The target is an MBD domain-containing protein from Euphyllophyta.

Target sequence: MAFSSSASSSTSFPSLESLMEQEGPVVLSGDEVCIPRSADLLESLGLPGGLLPLKDIQECGFDKTTGLVWIRQKKKTQHYFKRAGRLVSFDEEVKAYVEDKRLKNVSGVKTKEYLVWAPVGDIAVEGSFDETIRFKSYGGISRTFPSQAFSRKE

Starting nanobody, numbered sequentially along the chain: QVQLVESGGGLVQAGGSLRLSCAASGFTYIYDIDAWFRRAPGKEREFVAYINWLGGSTEYTDSVKGRFTISRDHAKNTVSLQMNSLRPEDTAVYYCAKFTSFKGRKDLYWGQGTRVTVSA

All structures and binding effects here are computed rather than measured, so they may be mistaken.

What does F102S do to the interaction with the target? The binder's F102, in CDR3, rests against target residues F62, K64, G67 and V98. The substitution is predicted to loosen the interaction, so the starting sequence remains the working design. The variant has no reliable modelled placement, but a small, polar serine probably cannot cover the largely nonpolar patch that the ring occupies.

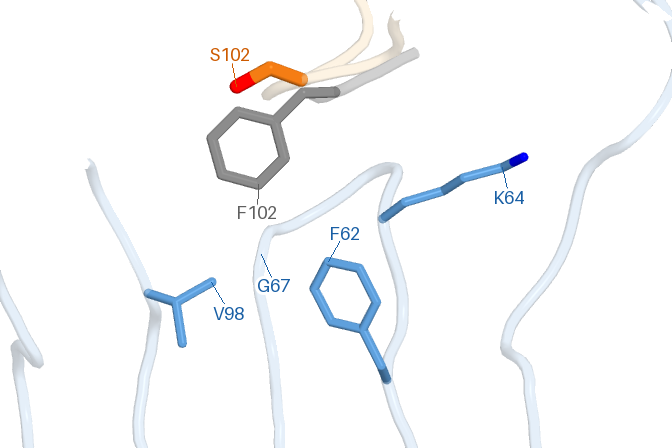
F102S, with the old side chain in gray, the new one in orange, and target residues F62, K64, G67 and V98 in blue. In every panel, a dashed line is a polar contact in that particular model; the description keeps to bonds found in a majority of the models.

Does S101P strengthen or weaken the complex? This neighboring CDR3 serine lies against the target's K64. Proline is predicted to weaken the complex and is not kept. No dependable pose emerges. Proline restricts the backbone and removes an amide hydrogen, either of which could disturb the shape of the loop.

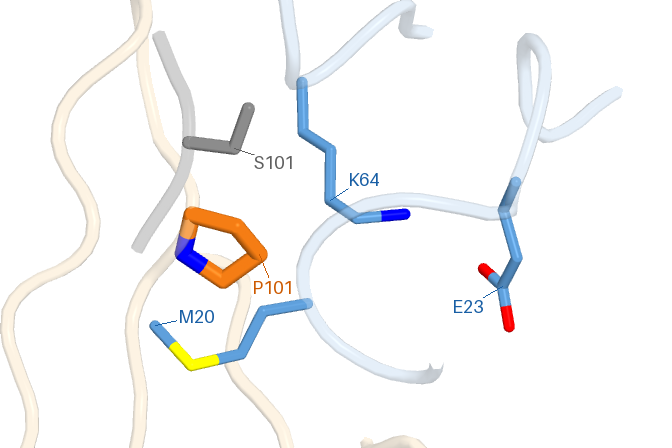
S101P beside target residues M20, E23 and K64.

Is the G104L variant a weaker or stronger partner? G104, also in CDR3, makes no steady contact with the target. The variant is predicted to be weaker, and glycine stays. With its placement uncertain, contacts do not explain the loss. The loop may need glycine's flexibility, or it may lack room for leucine.

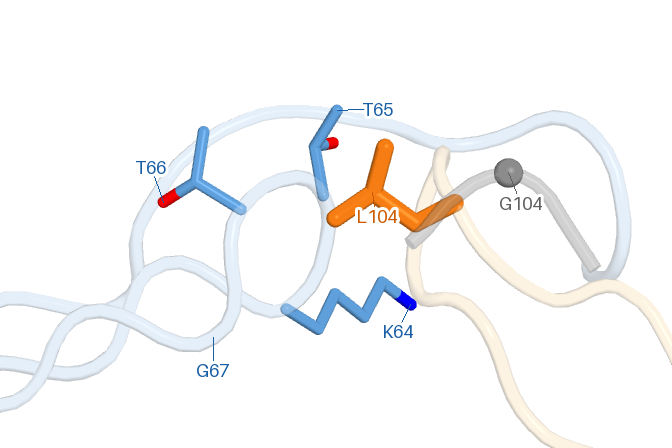
G104L laid onto the earlier design's pose, near target residues K64, T65, T66 and G67.

What is the expected binding outcome of I30A? In CDR1, I30 only grazes S44 on a target helix. Binding is predicted to improve greatly, and the variant becomes the working design. A30 sits against the target's D40 and makes a backbone hydrogen bond to S44. The binder's W53 gains contact with target R37 and a hydrogen bond to D40 while leaving L41, and the salt bridge from binder D32 to target K64 is lost. The smaller side chain plausibly lets CDR1 settle closer to the helix.

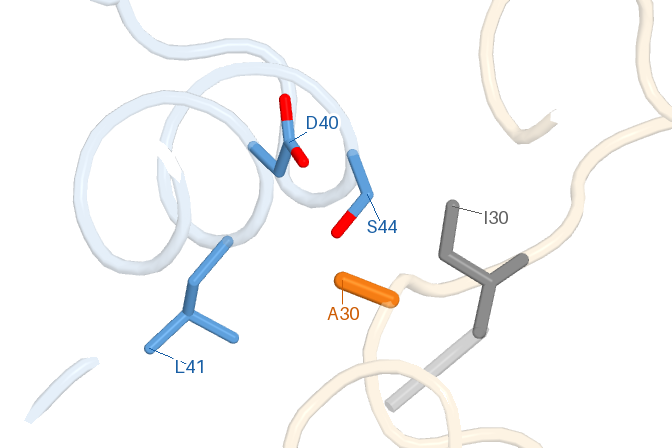
I30A beside target residues D40, L41 and S44.

How does A30T affect the interaction? It replaces the alanine that meets the target's D40 and S44. The predicted interaction is much looser, so alanine is retained. T30 only brushes target L41, S44 and L45, and the pose shifts. Binder Y29 reaches target D100 and the salt bridge to target K64 returns, but binder Y31 loses target L41 and F62, and binder W53 trades its hydrogen bond to target D40 for simple contact. Threonine, like isoleucine, branches next to the backbone and may be too bulky here.

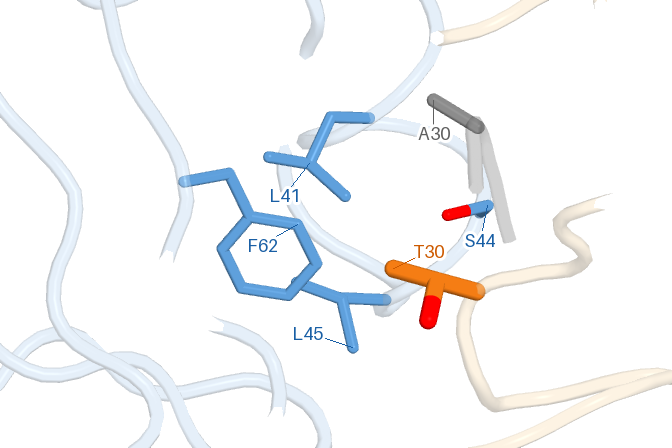
A30T, with the old binder laid onto the new pose, near target residues L41, S44, L45 and F62.

Is the complex strengthened or weakened by F102V? The CDR3 phenylalanine still contacts the target's F62, K64, G67 and V98. The prediction is a much weaker complex, and the working design is unchanged. This variant cannot be placed with confidence. Valine is nonpolar, unlike the earlier serine, which suggests that the site needs the ring's reach as well as its hydrophobicity.

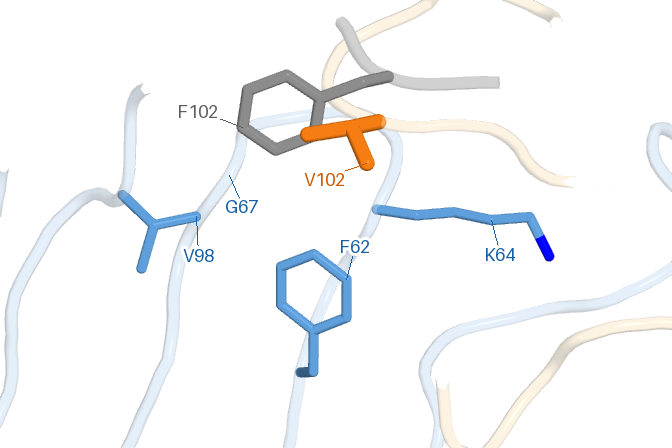
F102V among target residues F62, K64, G67 and V98.

Does W53E make the binder a weaker or stronger partner? W53, in CDR2, lies along the target's R37, forms a backbone hydrogen bond to it, and also hydrogen-bonds to target D40. The variant is computed to be far weaker and is set aside. Its binding geometry is unresolved, but glutamate would remove both a broad ring and a hydrogen-bond donor. Although its charge might suit R37, it could repel D40.

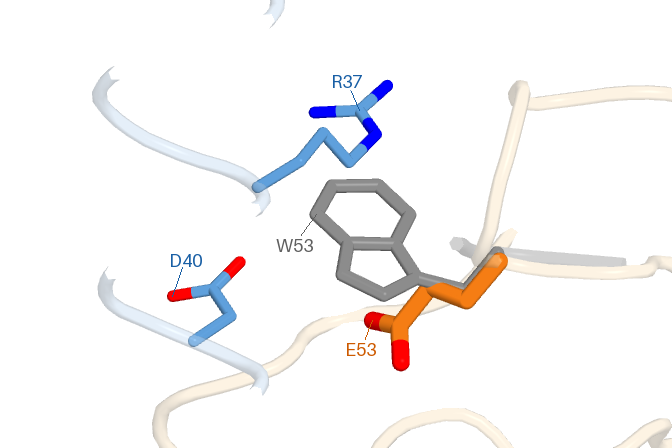
W53E laid onto the earlier design's pose, with target residues R37 and D40.

What should we expect from Y29L? This CDR1 tyrosine leans on the target's L45. Predicted binding falls sharply, so tyrosine stays. L29 touches target L45 and F62, and binder F27 picks up target D100, while binder L54 loses its packing against target R37. These changes do not clearly explain so large a drop, and they show that new hydrophobic contacts need not mean a better design.

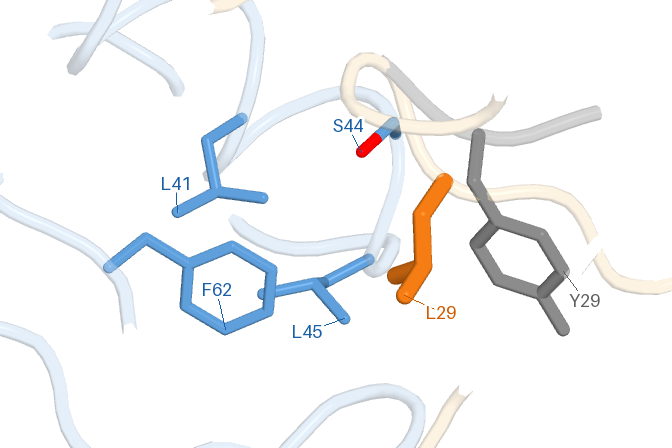
Y29L beside target residues L41, S44, L45 and F62.

What does K106N do to the interaction? In the working design, this CDR3 lysine rests on the target's M20. The substitution is predicted to tighten the interaction and is carried forward alongside I30A. N106 itself only skims target E17, but the pose shifts. Binder I33 now meets target M20, and binder Y50 and N52 both hydrogen-bond to target E23. In exchange, binder W53 loses its hydrogen bond to target D40, and binder F99 and W110 lose target L19 and L16, respectively. The benefit seems indirect, with the shorter side chain perhaps allowing CDR2 to engage the acidic E23.

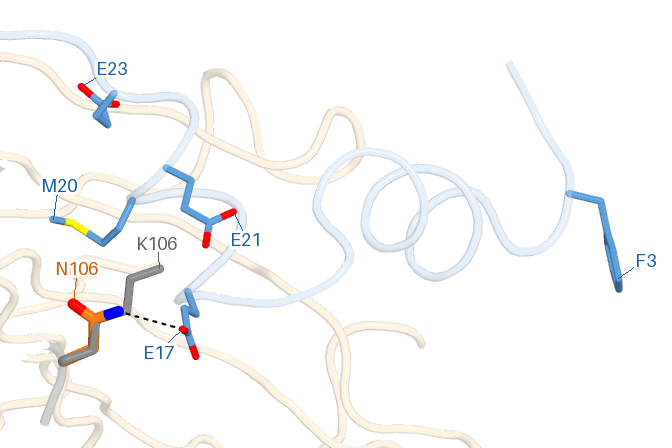
K106N with target residues F3, E17, M20, E21 and E23.

Does Y31W strengthen or weaken the complex? Y31, in CDR1, nestles against the target's L41, L45 and F62. The modelled complex is greatly weakened, and the substitution is dropped. There is no trustworthy pose to inspect. Tryptophan is also aromatic, but its double ring may be too large for a hydrophobic patch that accommodates tyrosine.

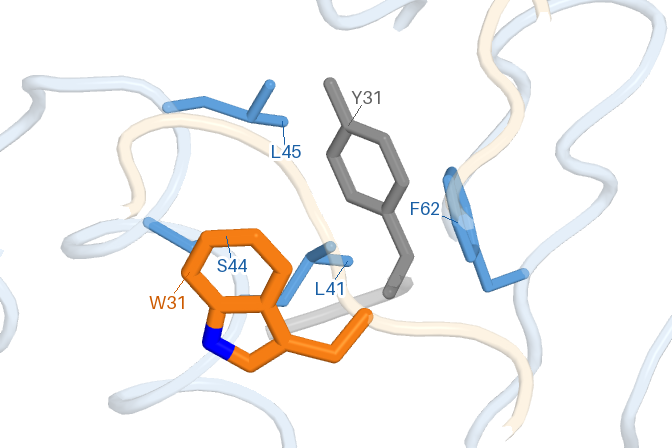
Y31W among target residues L41, S44, L45 and F62.

Is the A30I variant a stronger or weaker partner now that K106N is present? It restores the starting residue where the binder's alanine contacts target D40 and hydrogen-bonds through the backbone to S44. It is predicted to be far weaker, so A30 remains. No convincing placement is found, but the result agrees with the earlier comparisons: this spot seems too tight for a branched side chain.

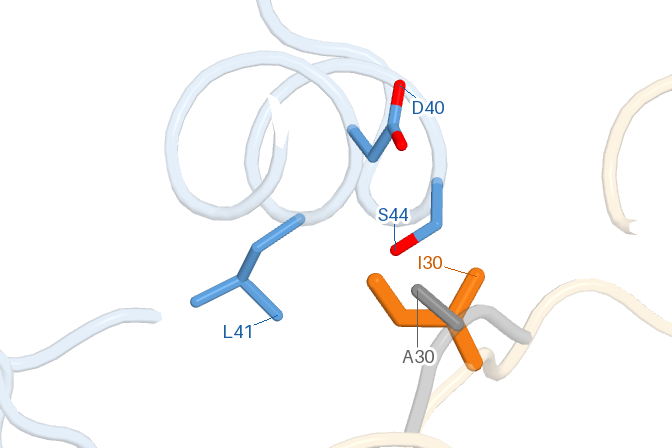
A30I beside target residues D40, L41 and S44.

How is binding expected to respond to S57E? S57, in CDR2, makes only glancing contact with the target's E23. Predicted binding is about the same, and the working design keeps serine. E57 has no steady target contact, and the pose shifts. Binder Y50 and N52 lose their hydrogen bonds to target E23, and binder I33 leaves target M20. Meanwhile, binder L54 gains a backbone hydrogen bond to target R37, and binder F99 regains target L19. These gains and losses may roughly cancel.

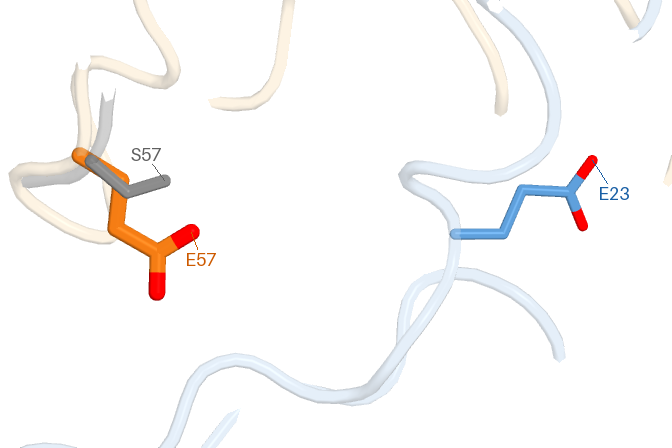
S57E with target residue E23.

What happens to the interaction with I33L? The CDR1 isoleucine sits against the target's M20. The interaction is predicted to loosen, and isoleucine is kept. L33 still touches M20, but binder F99 loses contact with target E17. Since leucine and isoleucine are the same size, the different branching probably alters how nearby side chains fit against this target helix.

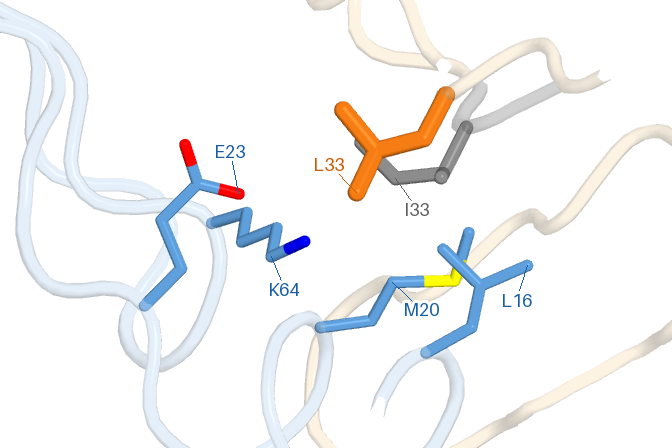
I33L with target residues L16, M20, E23 and K64.

Does F102I make the complex stronger or weaker? The binder's F102 now contacts target E99 as well as F62, K64, G67 and V98. The complex is computed to be much weaker, so phenylalanine stays. The variant's position on the target is uncertain. Serine, valine and isoleucine all fall short here, which points to a need for a large, flat ring.

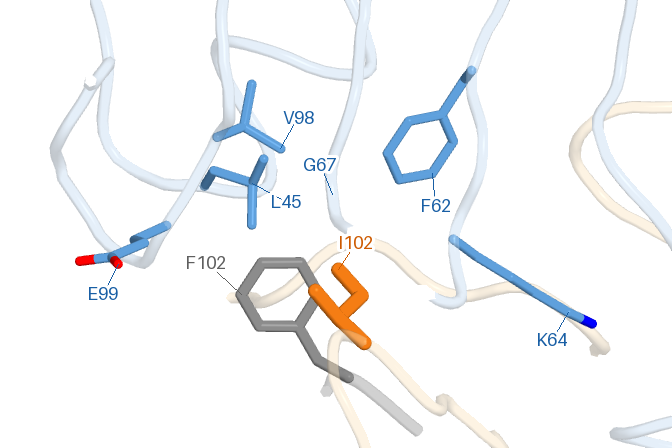
F102I among target residues L45, F62, K64, G67, V98 and E99.

Is Y50H a weaker or stronger partner for the target? Y50, in CDR2, lies against target L19 and E23 and hydrogen-bonds to the latter. The prediction is a far weaker partner, and the variant is not adopted. Its contacts cannot be assigned reliably. Histidine can form hydrogen bonds, but it is shorter and may be unable to reach E23 while also covering L19.

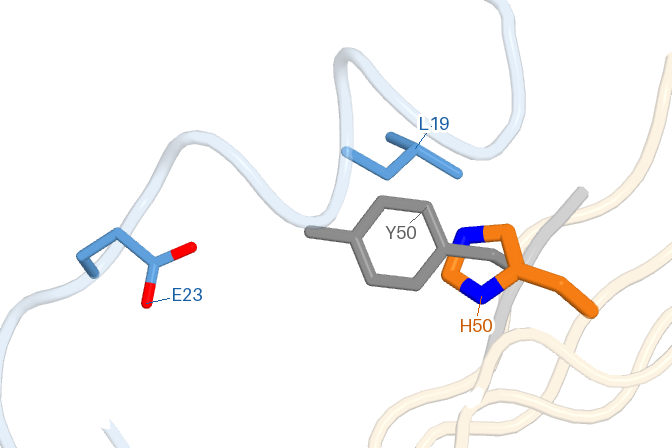
Y50H beside target residues L19 and E23.

What is the expected outcome of Y29F? In the current pose, the binder's Y29 rests against target S44. Binding is predicted to diminish greatly, and tyrosine is retained. No clear pose is available to explain why. Both phenylalanine and the earlier leucine lack tyrosine's hydroxyl, so that group may matter, although no hydrogen bond from it to the target is seen.

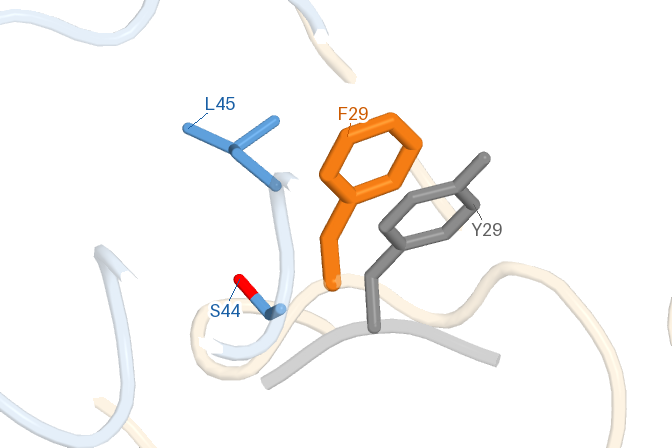
Y29F beside target residues S44 and L45.

The best design overall carries I30A and K106N. It is predicted to bind far better than the starting nanobody, with moderate confidence in its modelled interface.

Final sequence: QVQLVESGGGLVQAGGSLRLSCAASGFTYAYDIDAWFRRAPGKEREFVAYINWLGGSTEYTDSVKGRFTISRDHAKNTVSLQMNSLRPEDTAVYYCAKFTSFKGRNDLYWGQGTRVTVSA

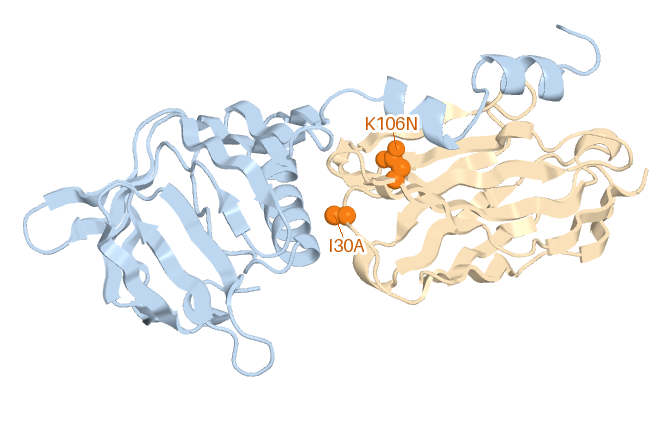
The whole final complex, with the target in pale blue, the binder in pale orange, and the side chains changed by I30A and K106N as orange spheres.

The predictions favor a binder that fits closely against the target helix spanning R37 to L45. That means a small alanine at binder position 30, flanked by tyrosines at 29 and 31, with Y31 covering the target's hydrophobic L41, L45 and F62. From CDR2, tryptophan at 53 lies along target R37, and L54, which is not varied here, adds nonpolar contact nearby. In CDR3, phenylalanine is favored at 102 for the target patch around F62, K64 and V98, supported by serine at 101 and glycine at 104.

Around the target's L19, M20 and E23, the predictions favor isoleucine at binder position 33 and tyrosine at 50, which offers both a ring and a hydrogen-bond donor. Asparagine is preferred to lysine at binder position 106, apparently through its effect on the pose, while position 57 tolerates either serine or glutamate.

The changes they disfavor in the binder are branched side chains at 30, nonaromatic replacements at 102, glutamate at 53, proline at 101 and leucine at 104. Even conservative-looking swaps call for care, since Y29F, Y31W, I33L and Y50H all lower predicted binding. This target appears to select for the precise shape of a side chain as well as its chemical class.